User: The target is the putative HTH-type transcriptional regulator YybR.

Target sequence: MGELHENLREIVDCGLPTALDVIGDKWSFLVLRACYNGFLHFEDFQAQLGIARNILSSRLTKLVDAGILERQPCESDKRRIEYRLTRKGLDLLPAMVALRQWGEKYGGPVLPNPVLVDKQSGQPLAPVVMRSADGRELDYEDLDWAERSDLGLPPSDREGCC

Starting minibinder: SEEEEYAFDVAFGYAEAALGILENDAGKYTKEDFREMREAIQELLDEFEDMEDSEDTRAFRAVAQKAYDLATELIAQ

Predicted starting complex, target first:
């Protein structure tokens, strides 16, 4: 879509830039991965990532400020504070799984362990896919762009965007 | 050692997270919570007092001292 849109001012795309402002670096992604794996504490993130302490602190603060994580004193250990995923943070999981699946497919001979499974069936997850509003699975050739006005949607506000 | 690094990571992580709570979420907690945090912070400062000076230990002491001072201020209000 890049150079196909010769009038750059006609494109208003706040969604992806907004997401990248929060999670658009390697360390933010790896911290989130550790959170999805159930790690809650600074020292466990440090052990998983091998990251400098000040960088880890900065990324955790950024994720808390963005509402992705929240700090909670530990009920069972008053000397520990947990970083827990919010609903906003959990809603990033499908995107993270899609990226993991892409990396496993194209990143060389990778045999990941452990395997993410459906808790009920015990089976590995199917590929994350795009779906139509009617539930049909879609691929690149099934997609198109439409103007908001053609869909009866409110017009964009260019000034208030990204 | 790895054991000493891990213990320091626990202390560093606590001080950073406690400071974050004291700066941004103080209204969710009581003065007794602040006293407990301050006591925990002081114990960690004491535990690592003799650790070899480094960029990391200086950062820990700065964060921990800032958290201690803010907790003291909040208790006094």
């Amino acid at each position: 879509m890049g150079e196909l849109h010769e009038n750059l001012r006609e494109i208003v795309d706040c969604g992806l830039p907004t997401a990248l402002d929060v999670i658009g670096d390697k360390w933010s992604f790896l911290v989130l991965r550790a959170c999805y794996n159930g790690f809650l504490h600074f020292e466990d993130f440090q052990a998983q990532l091998g990251i400098a302490r000040n960088i880890l602190s900065s990324r955790l603060t950024k994720l808390v400020d963005a509402g992705i994580l929240e700090r909670q004193p530990c009920e069972s250990d008053k000397r520990r504070i947990e970083y827990r995923l919010t609903r906003k943070g959990l809603d990033l999981l499908p995107a993270m799984v899609a990226l993991r699946q892409w990396g496993e497919k194209y990143g060389g001979p990778v045999l990941p362990n452990p395997v993410l499974v459906d808790k009920q069936s015990g089976q590995p997850l199917a590929p994350v896919v795009m779906r139509s509003a009617d539930g049909r699975e879609l691929d690149y050739e099934d997609l198109d762009w439409a103007e908001r006005s053609d869909l009866g949607l409110p017009p964009s506000d260019r000034e208030g965007c990204c | 050692s790895e054991e000493e690094e891990y213990a320091f990571d626990v202390a560093f992580g606590y001080a950073e997270a406690a400071l974050g709570i004291l700066e941004n979420d103080a209204g969710k907690y009581t003065k007794e919570d602040f006293r407990e945090m301050r006591e925990a912070i002081q114990e960690l400062l004491d535990e690592f007092e003799d650790m070899e000076d480094s960029e990391d230990t200086r950062a820990f002491r700065a964060v921990a001292q800032k958290a201690y001072d803010l907790a003291t201020e909040l208790i006094a209000q």

All structures and binding outcomes here are computed predictions, not measurements. What does the binder mutation pair D9→L/F12→M do?

Reply: The predicted effect is negative, so the starting design remains the current lead. On binder helix 1, leucine loses D9's salt bridge to target R53 and only grazes target E43 and Q46. Methionine keeps F12's contact with target R53 but misses F42. Either loss could matter.

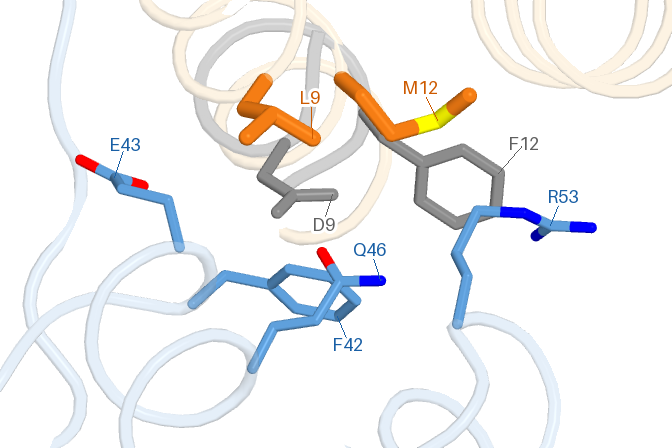
D9→L/F12→M beside target F42, E43, Q46 and R53, with old side chains gray, new ones orange and target residues blue. Each close-up shows one of several predicted models, with close polar atoms joined by dashes; the text goes by what most predictions agree on, which may be fewer bonds.

User: What about G20→Y/L44→I?

Reply: It is far inferior by the score. Originally, G20 lightly touches target R71, and L44, on helix 2, brushes target R79. The variant cannot be placed reliably, so its contacts offer no explanation.

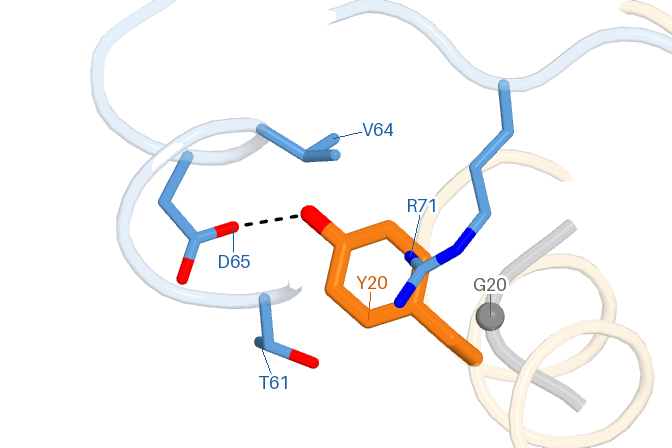
G20→Y near target T61, V64, D65 and R71.

User: And F12→E/G20→D?

Reply: The predicted effect is strongly negative, with no dependable binding geometry. Glutamate removes the ring lying against target F42 and R53, and either new carboxylate may be costly to bury.

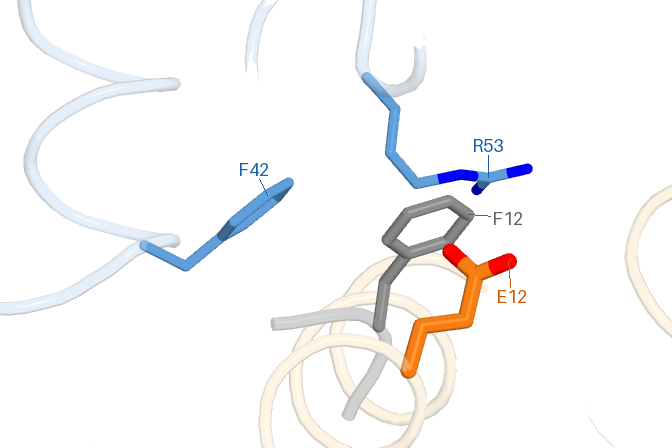
F12→E beside target F42 and R53.

User: How does V10→H/Y14→D fare?

Reply: By the score it is far inferior, and its placement is uncertain. In the current lead, V10 meets target E43, while Y14 rests against target R79, R80 and I81. Losing that broad aromatic contact is a plausible cause, though histidine may contribute.

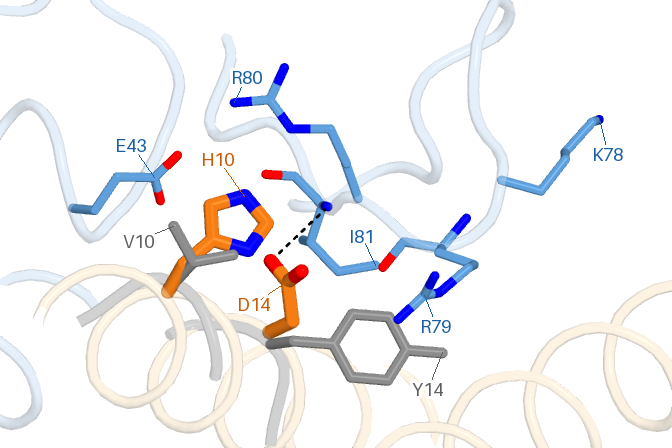
V10→H/Y14→D with target E43, R79, R80 and I81.

User: What happens with Y6→K/D25→E?

Reply: The predicted effect is positive, making this the current lead. Lysine gives up Y6's packing on target E43 and hydrogen bond to target D44. Farther along helix 1, E25 forms a salt bridge with target R71, where D25 had no stable partner. Glutamate's extra reach may explain the gain, but neither mutation is tested alone.

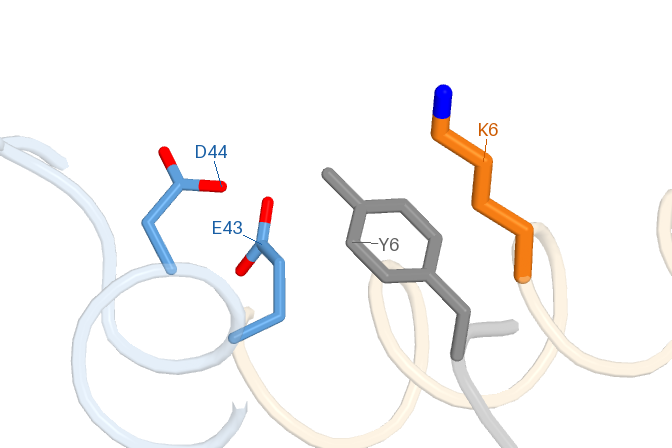
Y6→K near target E43 and D44.

User: What about G13→W/A17→F?

Reply: This variant is far inferior by the score and has no reliable pose. G13 just reaches target F42 and E43, and A17 sits against target I81 and Y83. Large rings here probably keep helix 1 from seating.

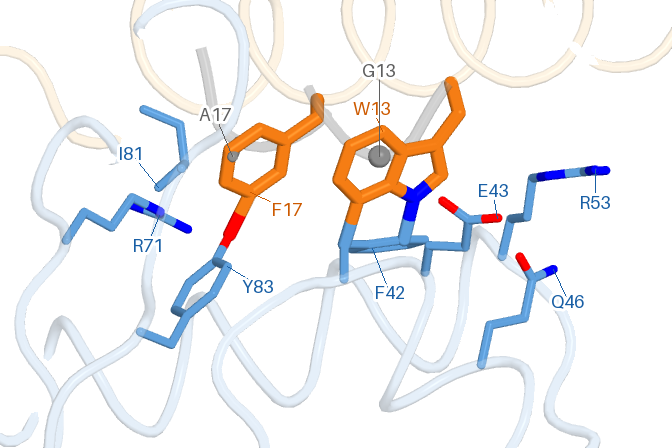
G13→W/A17→F among target F42, E43, I81 and Y83.

User: And F12→V?

Reply: The predicted effect is neutral, so F12 stays. In the current lead, F12 packs only against target R53, and valine preserves that contact, suggesting the ring is dispensable here.

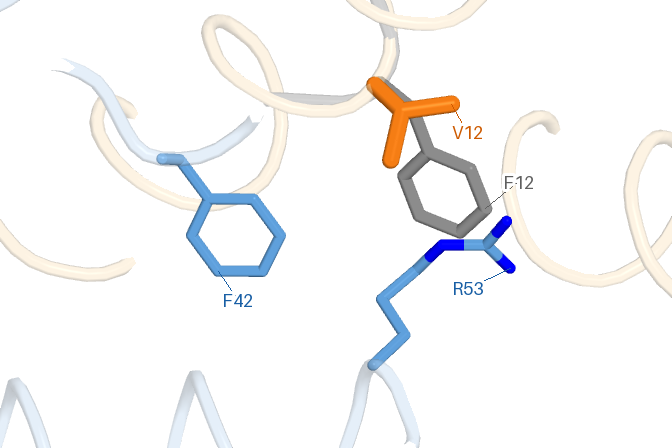
F12→V beside target F42 and R53.

User: What does G20→Y do alone?

Reply: Its predicted effect is strongly negative, again without a trustworthy pose. This mutation therefore does harm without L44→I. Glycine lies close to target R71, probably leaving too little room for tyrosine.

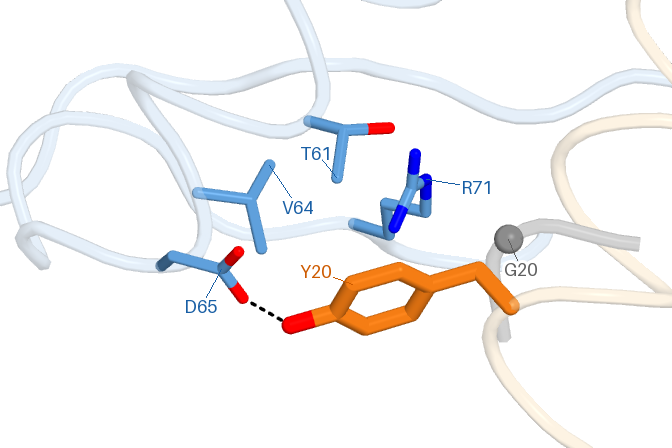
G20→Y with target T61, V64, D65 and R71.

User: How about L44→Y?

Reply: It is superior by the score and becomes the current lead. Leucine already packs against R79 in a target loop. Tyrosine keeps that packing and adds a hydrogen bond to the same residue's backbone, which likely anchors helix 2 better.

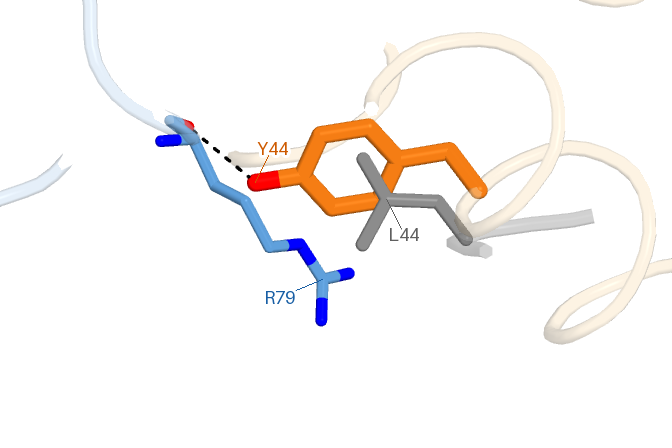
L44→Y beside target R79.

User: What follows from Y14→E/I21→F?

Reply: The predicted effect is strongly negative, and the complex is not confidently modeled. Y14's ring is removed from target R79, R80 and I81, while phenylalanine may fit poorly where I21 meets target R71, P73 and I81. Their contributions cannot be separated.

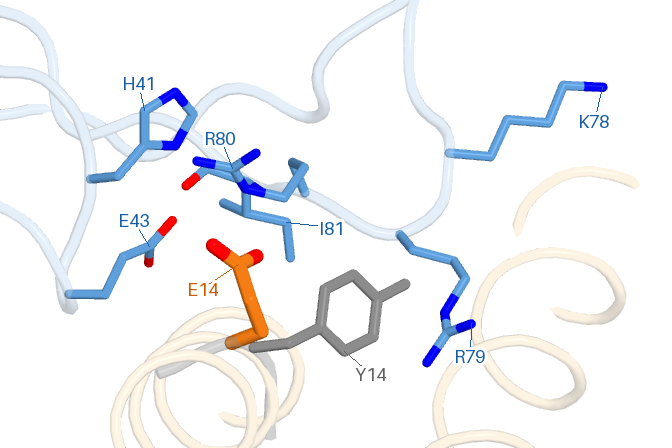
Y14→E near target R79, R80 and I81, with the variant laid onto the earlier design's pose.

User: And Y14→N/Y44→M?

Reply: That pair is far inferior by the score. N14 still touches target R79 and R80 and hydrogen-bonds to the target's I81 backbone, but M44 loses the backbone bond and most contact with R79. Binder E43 also loses its salt bridge to that arginine. The new bond apparently cannot compensate for removing both tyrosines.

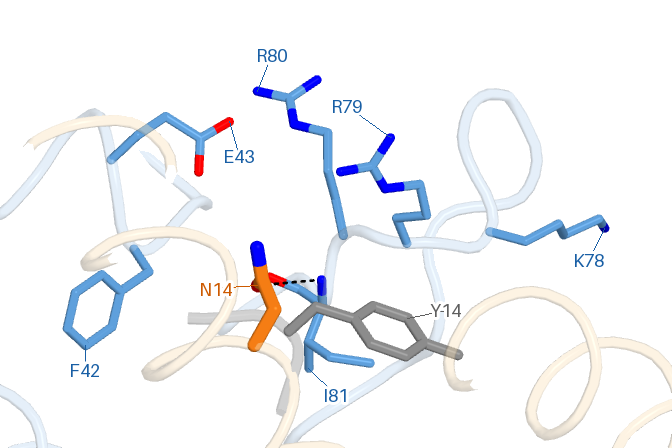
Y14→N with target K78, R79, R80 and I81.

User: What does D9→N change?

Reply: It is about level by the score, and D9 is retained. Asparagine trades the salt bridge to target R53 for hydrogen bonds to target Q46 and R53, so a neutral polar group seems sufficient.

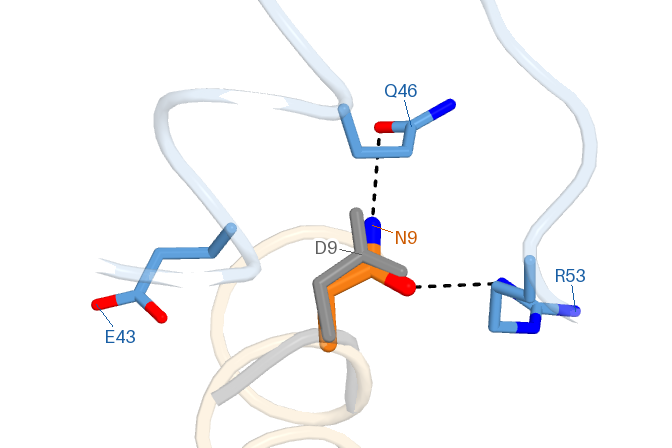
D9→N beside target E43, Q46 and R53.

User: How does F8→W/E36→R compare?

Reply: The predicted effect is neutral, leaving the current lead in place. Tryptophan loses F8's contact with target R53. On helix 2, R36 exchanges a salt bridge to target K78 for hydrogen bonds to the backbone of target C74 and E75. Gains and losses may cancel.

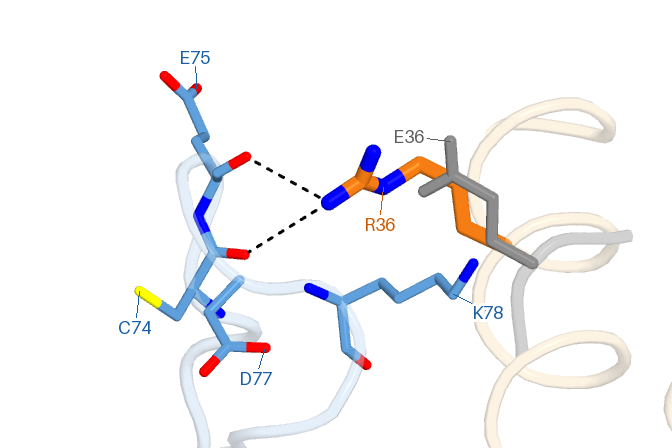
E36→R near target C74, E75, D77 and K78.

User: What about V10→T/A59→E?

Reply: Superior by the score, this variant becomes the current lead. Threonine, similar in shape to valine, keeps the packing against target E43 and adds a hydrogen bond to it. Position 59, on helix 3, has no lasting target contact before or after. T10 offers the more visible explanation, but an indirect contribution from E59 remains possible.

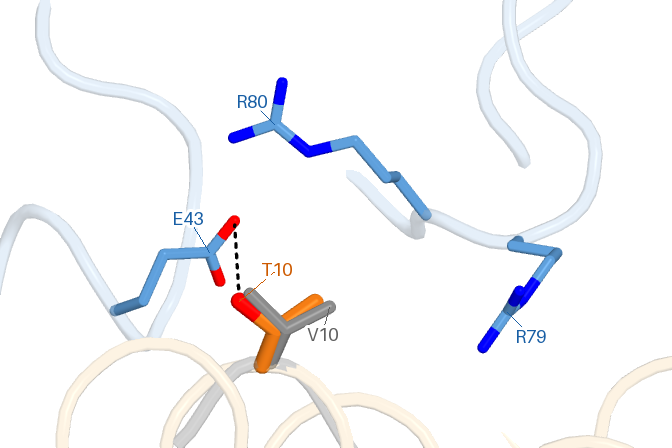
V10→T with target E43, R79 and R80.

User: And E5→Y/E36→Q?

Reply: Here the predicted effect is negative. Two salt bridges disappear, from E5 to target R53 and from E36 to target K78. Tyrosine only skims the arginine and glutamine finds no steady partner, suggesting that at least one of these charge pairs is useful.

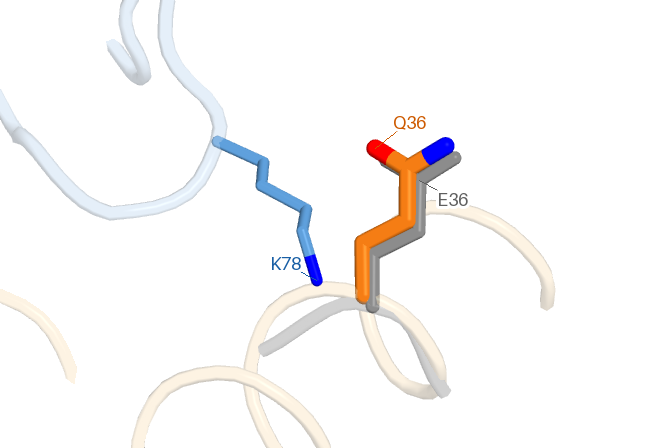
E36→Q beside target K78.

User: What does Y44→L do?

Reply: The reversion is far inferior by the score. Leucine still touches target R79 but cannot hydrogen-bond to its backbone. Binder A17 also loses contact with target Y83, and binder I21 with target P73 and I81, so Y44 may help position helix 1 too.

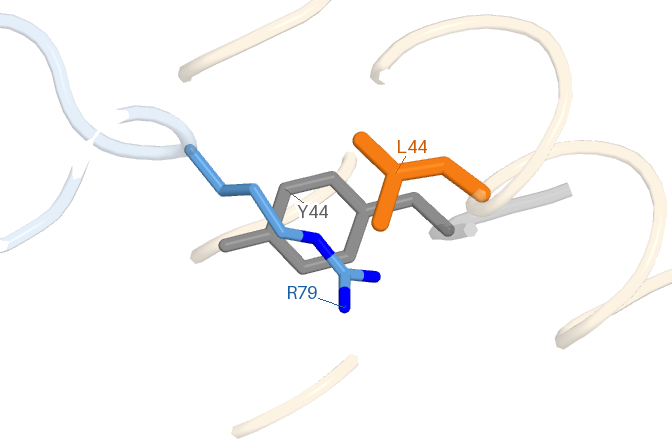
Y44→L beside target R79.

User: How about D9→E?

Reply: The predicted effect is negative. Glutamate keeps aspartate's contacts and adds a hydrogen bond to target Q46, yet binder E5 and F8 lose their interactions with target R53, and binder E16 stops packing on target S57. The longer side chain may disturb this shared arrangement.

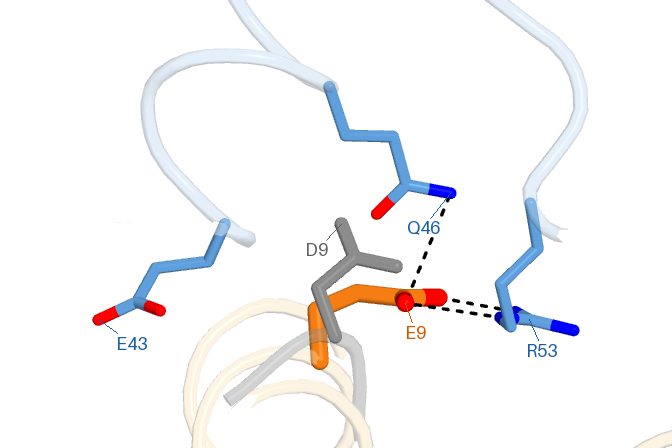
D9→E with target E43, Q46 and R53.

User: Which design is best overall, and what does this target want?

Reply: The best carries Y6→K/V10→T/D25→E/L44→Y/A59→E. It is far superior to the start by the score, with a confidently predicted interface.

Final sequence: SEEEEKAFDTAFGYAEAALGILENEAGKYTKEDFREMREAIQEYLDEFEDMEDSEDTREFRAVAQKAYDLATELIAQ

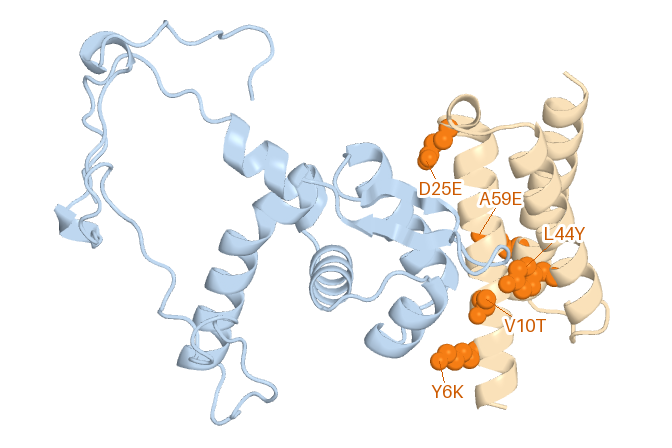
The final complex, with the target pale blue, the binder pale orange and side chains that differ from the start as orange spheres.

The predictions favor tyrosines against the target loop around R79. The evidence is clearest for binder Y44, which combines packing with a backbone hydrogen bond. Y14 also appears important, although it is only replaced in paired mutations. Nearby, binder A17 and I21 supply nonpolar packing against the target's strands.

They also favor acidic partners for the target's basic residues: binder E5 and D9 for R53, E25 for R71, and E36 for K78, though the evidence for the glutamates comes from pairs. Binder position 9 suits a short polar side chain, aspartate or asparagine. Threonine at 10 offers a hydrogen bond to target E43, and position 12 accepts phenylalanine or valine.

Designs are predicted to do best when they avoid bulky rings at binder position 20 or at 13 and 17 together, acidic replacements for Y14, a longer acid at 9, and the loss of Y44.